User: The target is a DUF3263 domain-containing protein from Rhodococcus, possibly just one domain of it, and the binder is a nanobody.

Target sequence: MHLKNRKSHVLADTNDRFDRQMLEFALRWHPYGGGSSRLIFEEFGMDAPTYFSKLARILDADRSITSEKTRAAIRGVCAVRLHR

Starting nanobody: QVQLQESGGGLVQAGGSLRLSCAASGRPVRNMIVGWYRQAPGKEREFVATILMGGITNYADSVKGRFTISRDNAKNTVYLQMNSLKPEDTAVYYCAAADGFDDPELPYRASGYDYWGQGTQVTVSS

Predicted structure:
């Protein structure tokens, strides 16, 4: 049994699944710098500035990551990668 | 250009403590992955500890429970607190940093790091 059952995944549309994939990638890679531009392009078909801009917006809208330390860490990576 | 300078090494009796410092310039330490490595004479450089972005820490089994890596963002410095020192801890200790990794194994390998300090000698006497 998992935190979300398989039926809740079926109820999400394609954009929700893509957003979730971006969040999962960020969870895996934020401790390591957030993923190289090459890895991001291979995974999502977008350049790094596009990915981190979308990630920051998704992070604000999606509350599935409940740790404020983790959310702040991911936002910090977005800021570094966007040169802000 | 990132530069790293270690300090705090010296001679200490077994059971004693030392704190090593790695002062960084050119980039905030919180925006890097920073590790400590050590090299005893005739041996390969070995992983000691790393602090990842966001503050997650990892340690070699041989130092776990005795050594603590930490960071002071205001001083742009990473520390290695070494307690309960043993003669087998005798080595030159190096600070290393990287901007990021695409492989979660690279923080544990010296080849994964882009920037290195000159090293500081730690000698633990019996």
């Amino acid at each position: 049994m998992h935190l979300k059952n398989r039926k809740s995944h079926v109820l999400a549309d394609t954009n929700d699944r893509f957003d979730r994939q971006m969040l999962e990638f960020a969870l895996r890679w934020h401790p390591y710098g957030g993923g190289s531009s090459r890895l991001i392009f291979e995974e999502f078909g977008m350049d790094a500035p596009t990915y981190f801009s979308k990630l920051a917006r998704i992070l604000d809208a999606d509350r599935s990551i409940t740790s404020e330390k983790t959310r702040a860490a991911i936002r910090g990576v977005c800021a570094v990668r966007l040169h802000r | 250009q990132v530069q790293l300078q270690e300090s705090g090494g010296g001679l200490v009796q077994a059971g004693g403590s030392l704190r090593l410092s790695c002062a960084a310039s050119g980039r905030p330490v919180r925006n890097m992955i920073v590790g400590w490595y050590r090299q005893a004479p005739g041996k390969e450089r070995e992983f000691v500890a790393t602090i990842l972005m966001g503050g997650i820490t990892n340690y070699a089994d041989s130092v776990k429970g005795r050594f603590t890596i930490s960071r002071d963002n205001a001083k742009n410095t990473v520390y290695l607190q070494m307690n309960s020192l043993k003669p087998e801890d005798t080595a030159v200790y190096y600070c290393a940093a990287a901007d990021g990794f695409d492989d979660p194994e690279l923080p544990y390998r010296a080849s994964g790091y882009d920037y290195w300090g000159q090293g500081t000698q730690v000698t633990v006497s019996s």

Where is the binding site?

Reply: It centers on a target loop carrying P31, Y32, G33 and S36, flanked by helical residues including W29, H30, L39, V77 and V80. Numbering runs sequentially along each chain, not by an antibody scheme. All structures and binding outcomes here are computed, not measured. Each variant is compared with its parent, the best design so far.

User: What does D103W do? In the nanobody's CDR3, D103 only grazes target W29.

Reply: It makes a far poorer predicted binder. No reliable pose emerges, so the cause is uncertain, but tryptophan may be too bulky for this edge of the interface, or the aspartate may help shape CDR3.

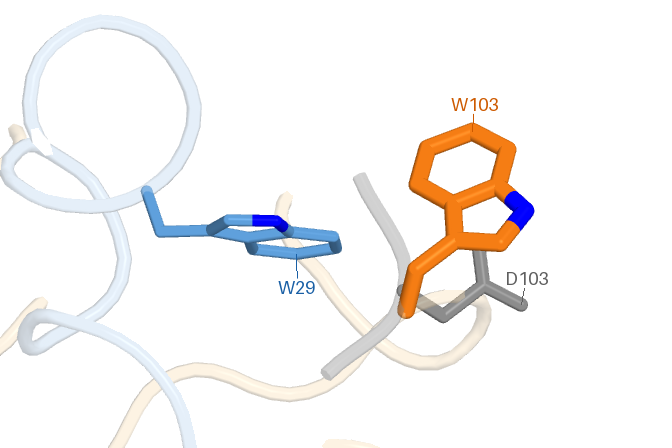
D103W is overlaid on the parent's pose near target W29, with the old side chain gray, the new one orange and target residues blue. Dashes in these pictures mark polar contacts in a single prediction; the text follows the consensus of the predictions, so the two can differ.

User: And I33E+F101W? I33 in CDR1 rests against target Y32, while F101 in CDR3 forms a backbone-to-backbone hydrogen bond with that tyrosine.

Reply: This variant is expected to be a much weaker binder, and its placement is unresolved. Burying a charge against the aromatic ring could be costly, though the larger tryptophan may also contribute.

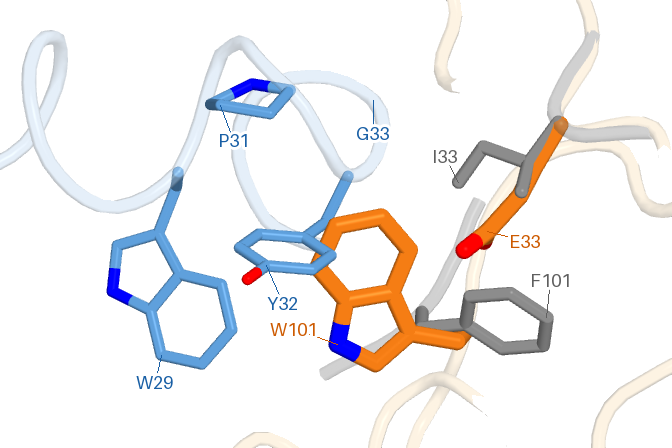
I33E+F101W is laid onto the parent's pose beside target W29, P31, Y32 and G33.

User: What about G100T+D102M in CDR3? G100 brushes target Y32 and G33. D102 hydrogen-bonds to the backbone and side chain of target S36, lies against S36 and L39, and forms a salt bridge with R38.

Reply: The pair gives a far poorer predicted binder, with no dependable pose. Methionine cannot reproduce the aspartate's polar network, a plausible cause, although this variant does not separate the replacements.

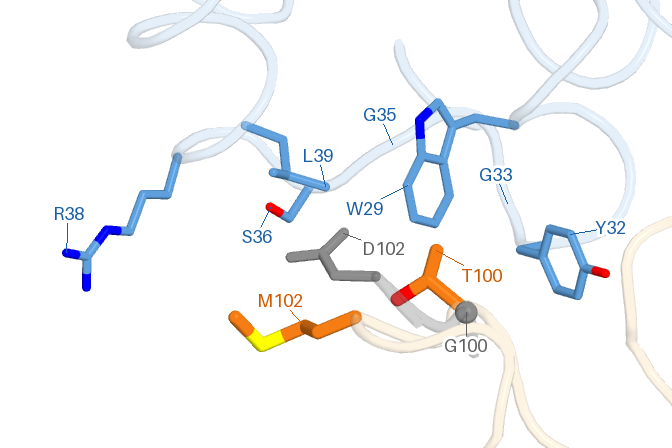
G100T+D102M is shown with target residues including G33, S36, R38 and L39.

User: L52 in CDR2 sits against target P31 and Y32. How does L52S fare?

Reply: A much weaker binder is expected. The new contacts are uncertain, but serine is probably too small and polar to cover those two rings.

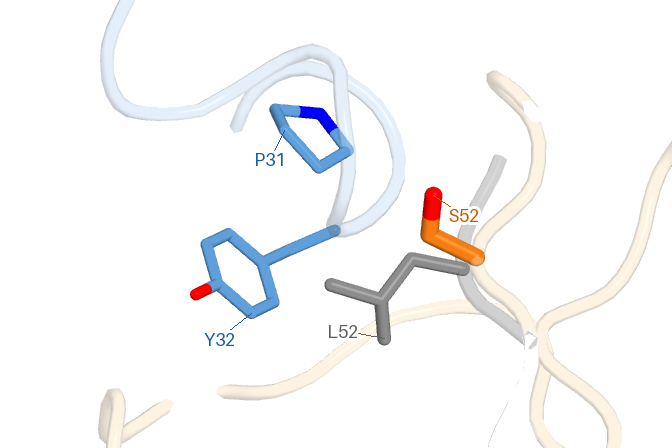
L52S is superimposed on the parent's pose next to target P31 and Y32.

User: What happens with M53S+P104L? M53 in CDR2 contacts target P31 and G33, with a backbone hydrogen bond to P31. P104 in CDR3 nestles against target W29 and Y32.

Reply: It is a far poorer predicted binder that cannot be placed reliably. Losing methionine's nonpolar reach, proline's rigidity or both could explain that.

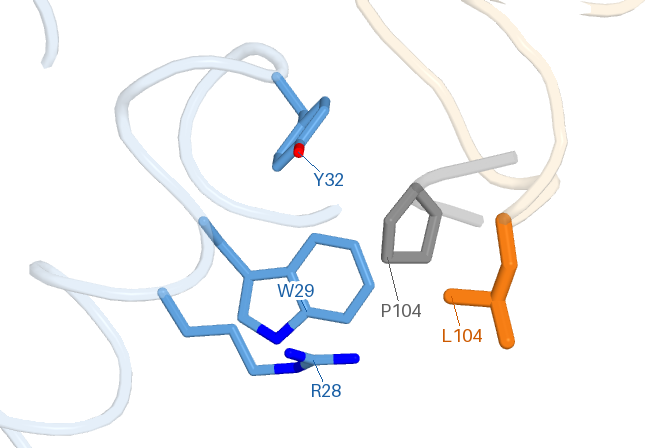
P104L is overlaid on the parent's pose near target R28, W29 and Y32.

User: And P104Y alone, replacing that proline beside target W29 and Y32?

Reply: This one is expected to be a weaker binder, without a clear pose. Tyrosine can stack with aromatic rings, but compact proline may fit them better while restraining the CDR3 backbone.

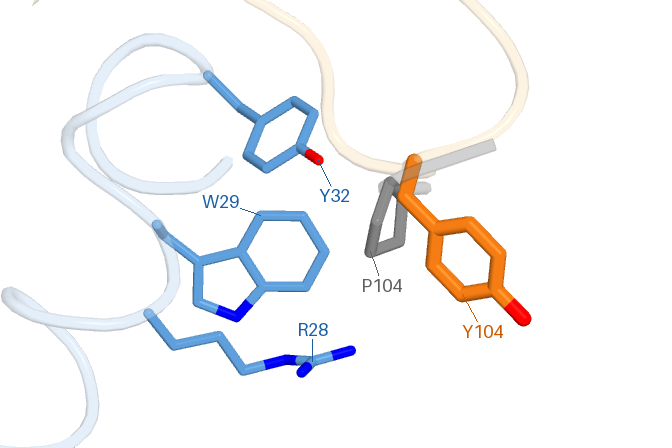
P104Y appears with target R28, W29 and Y32.

User: What does D102E do at the position that engages target S36, R38 and L39?

Reply: It yields a poorer predicted binder, with uncertain contacts. Glutamate keeps the charge but adds a carbon, which suggests that the carboxylate's exact placement matters.

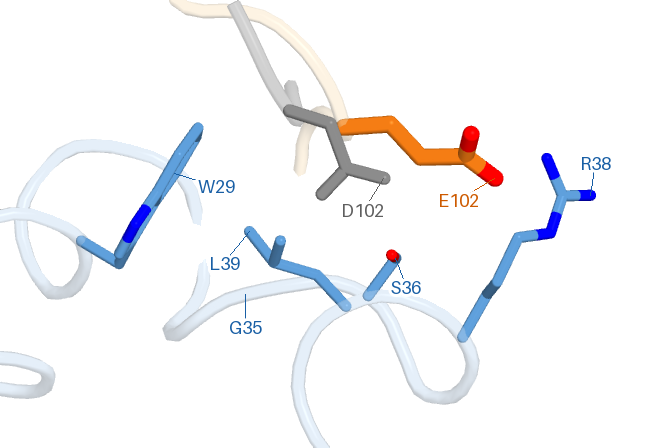
D102E is drawn with target residues including S36, R38 and L39.

User: How about D103M, where the aspartate lightly touches target W29?

Reply: A weaker binder is expected, and no trustworthy pose results. That faint contact explains little. Since tryptophan also loses ground, the aspartate may support the loop's shape or suit a solvent-exposed position.

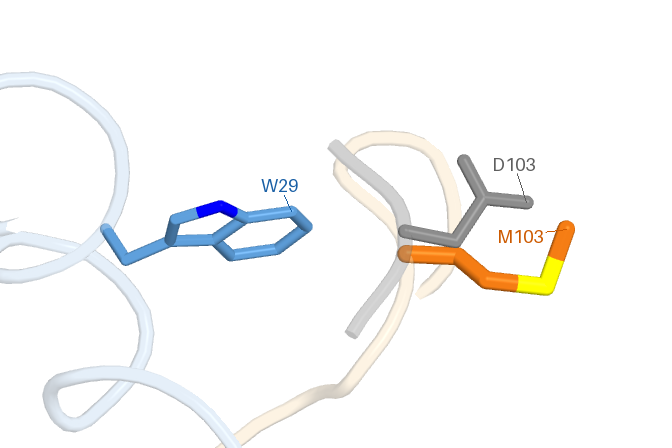
D103M is shown beside target W29.

User: And M53A+F101L? M53 lies against target P31 and G33, and the two old residues make backbone hydrogen bonds to P31 and Y32, respectively.

Reply: The result is a far poorer predicted binder with no settled placement. Both backbone bonds remain chemically possible, so lost packing or altered loop shape, from either replacement, seems likelier.

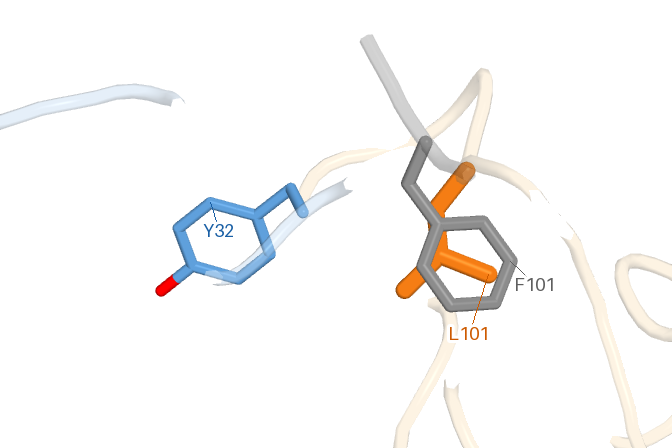
F101L is laid onto the parent's pose beside target Y32.

User: What comes of L52I+M53L in CDR2? L52 covers target P31 and Y32, while M53 meets P31 and G33 and bonds to the P31 backbone.

Reply: Together they make a far poorer predicted binder, and the pose is unclear. Both side chains stay nonpolar, so shape probably matters here. Isoleucine branches closer to the backbone than leucine, and leucine is shorter and less flexible than methionine. Either change could spoil the fit.

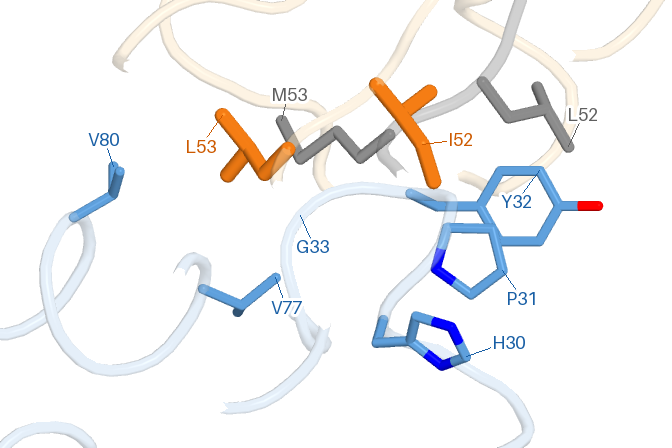
L52I+M53L is shown with target residues including P31, Y32, G33 and V77.

User: What about F101T alone, at the backbone link to target Y32?

Reply: It is expected to be a much weaker binder. There is no reliable pose, and a backbone contact does not explain a side-chain preference. Perhaps the phenyl ring braces CDR3 so that the bond can form.

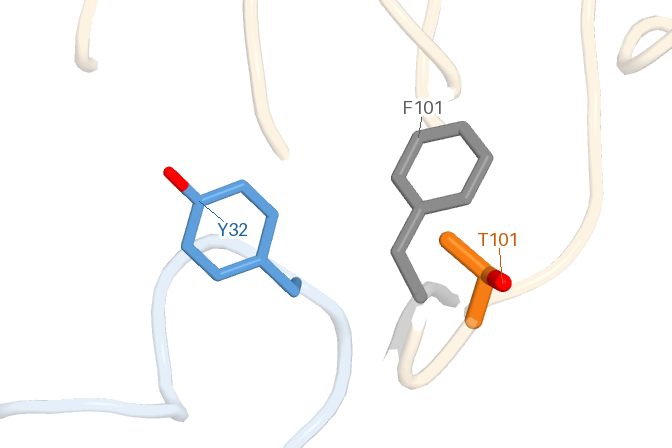
F101T appears next to target Y32.

User: How does D99S+G100T fare? In CDR3, D99 skims target G33, and G100 skims Y32 and G33.

Reply: It is a better predicted binder and becomes the parent. S99 only brushes target Y32 and G33, while T100 settles against G33. Threonine may fill space left open by the target's glycine, though removing the charge at binder position 99 could also help. Because threonine is tolerated here, D102M looks the likelier cause of the loss in G100T+D102M.

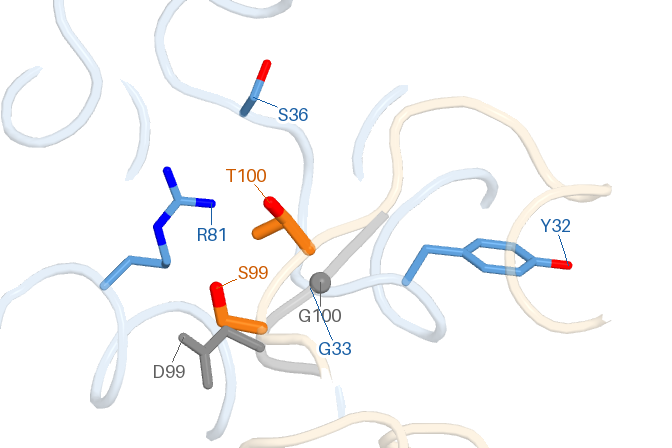
D99S+G100T is drawn with target Y32, G33, S36 and R81.

User: And G54N? That CDR2 glycine makes only slight contact with target P31.

Reply: A stronger binder is expected, so the parent now carries G54N+D99S+G100T. N54 rests against target P31. Having a side chain at this position probably extends the cover that binder L52 and M53 already give the proline ring.

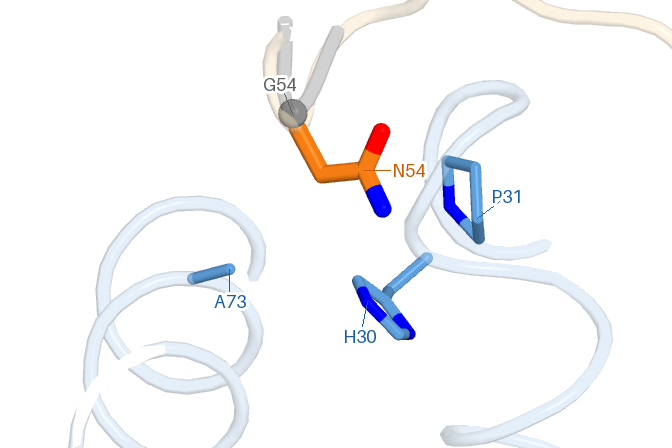
G54N is shown beside target H30, P31 and A73.

User: What does M53F+D103M do? M53 has its backbone bond to target P31 and lies against P31 and G33, while D103 grazes W29.

Reply: This is a poorer predicted binder. F53 keeps those contacts and also reaches target V77 and V80, and M103 still only skims W29. D103M alone is unfavorable in the starting design, so it may account for the loss, leaving the effect of phenylalanine itself unknown.

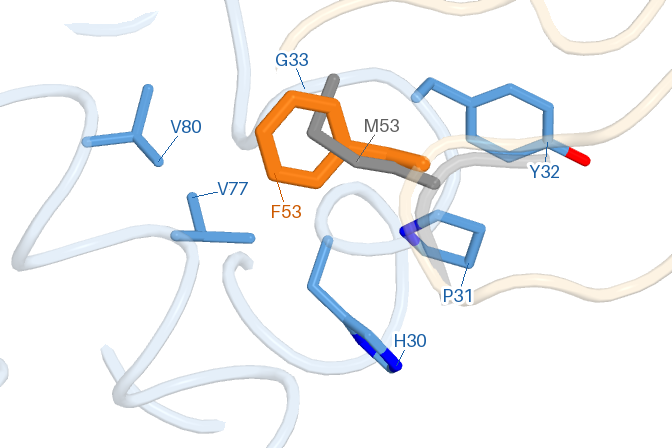
M53F appears with target residues including P31, G33, V77 and V80.

User: How about M53S alone, replacing the same methionine at target P31 and G33?

Reply: It is expected to be a weaker binder. S53 stays against target P31, keeps the backbone bond and adds another hydrogen bond to the P31 backbone, but no longer lies against G33. The extra polar bond apparently does not make up for methionine's nonpolar surface.

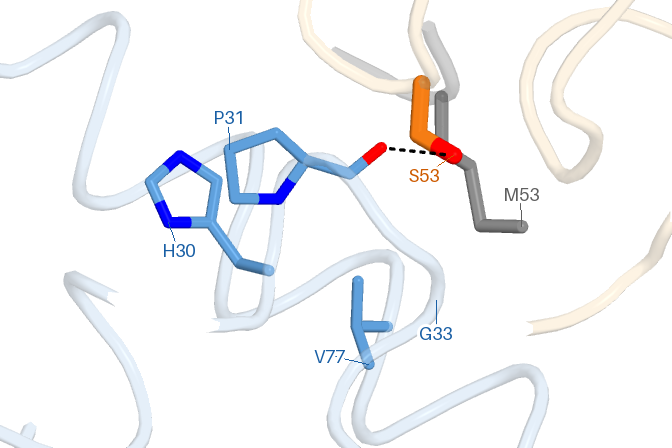
M53S is drawn with target H30, P31, G33 and V77.

User: I33 in CDR1 leans on target Y32. What happens with I33S?

Reply: A poorer predicted binder results. S33 gives up target Y32 and only brushes P31. Binder T100 gains contact with target G35 and S36, but binder M53 loses both its backbone bond and its packing with P31. This suggests that isoleucine helps seat the target loop against CDR2.

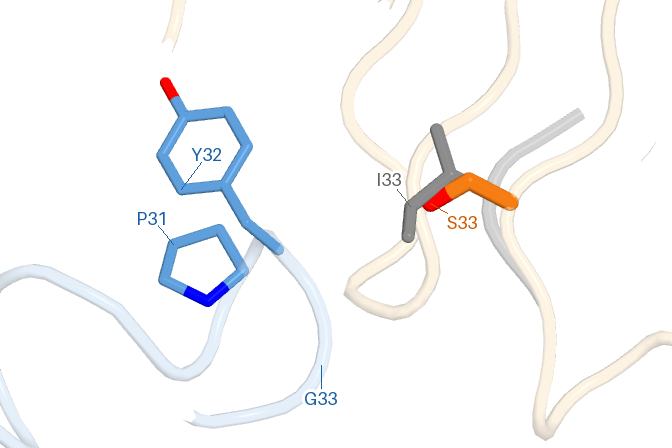
I33S is shown near target P31, Y32 and G33.

User: And N31G? The nanobody's N31, in CDR1, sits against target V80.

Reply: The variant is expected to be a much stronger binder, and it becomes the parent. G31 hardly reaches target V80, but binder M53 now meets target V77, and binder T100 meets S36. Removing the side chain may let the neighboring loops settle closer, or glycine may allow a more suitable CDR1 backbone shape.

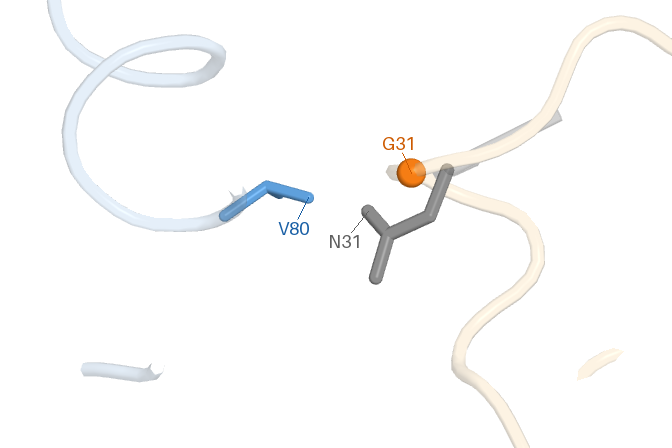
N31G appears beside target V80.

User: What about M53L+A110V? M53 now contacts target P31, G33 and V77, with its backbone bond to P31. A110 in CDR3 has no consistent contact with the target.

Reply: It is a far poorer predicted binder. L53 keeps the bond and the contacts with target P31 and G33 but loses V77, and binder N54 loses a contact with target H30. V110 makes no lasting contact either. Leucine's shorter reach is a plausible cause, although valine could disturb CDR3 from within.

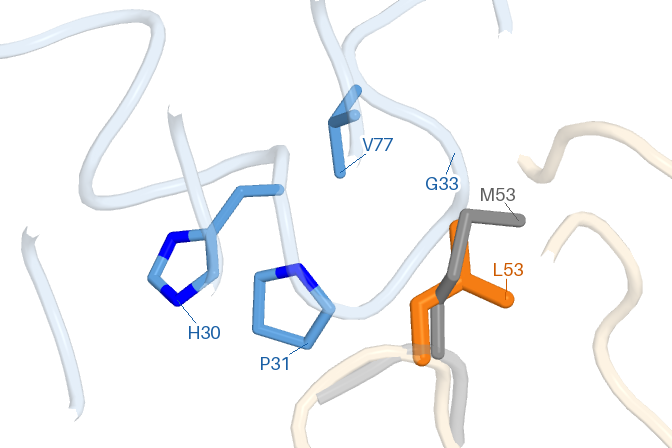
M53L is drawn with target H30, P31, G33 and V77.

User: Which design is best overall?

Reply: The one carrying N31G+G54N+D99S+G100T. It is a far better predicted binder than the starting nanobody, and its interface is modelled with confidence.

Final nanobody: QVQLQESGGGLVQAGGSLRLSCAASGRPVRGMIVGWYRQAPGKEREFVATILMNGITNYADSVKGRFTISRDNAKNTVYLQMNSLKPEDTAVYYCAAASTFDDPELPYRASGYDYWGQGTQVTVSS

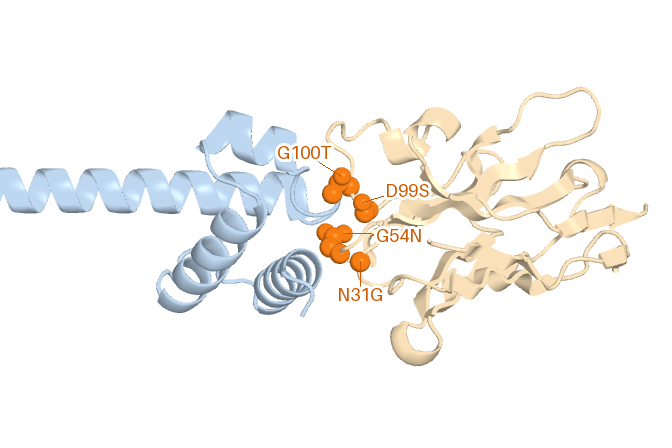
The whole final complex shows the target in pale blue and the nanobody in pale orange, with side chains that differ from the start as orange spheres.

User: So what does this target want from a binder?

Reply: The predictions favor a closely fitted nonpolar cradle around target P31 and Y32. Binder I33, L52, P104 and P107 surround the tyrosine, with P104 also meeting target W29. A long, flexible methionine at binder position 53 spans target P31, G33 and V77. Backbone hydrogen bonds from binder M53 and F101 hold the target loop, and phenylalanine is preferred at 101 among the residues tried.

Around that core, they favor a short carboxylate at binder position 102 to hydrogen-bond with target S36, and asparagine at 54 against target H30 and P31. Binder S99 and T100 are favored as a pair, with the threonine against target G33 and S36. Glycine is favored at binder position 31, next to target V80.

They argue against serine at binder positions 33, 52 and 53, a longer side chain at 102, large nonpolar residues at 103 and bulky substitutes for P104. Extra contacts alone do not guarantee a better predicted binder, and giving one up can help when the surrounding loops then fit more closely.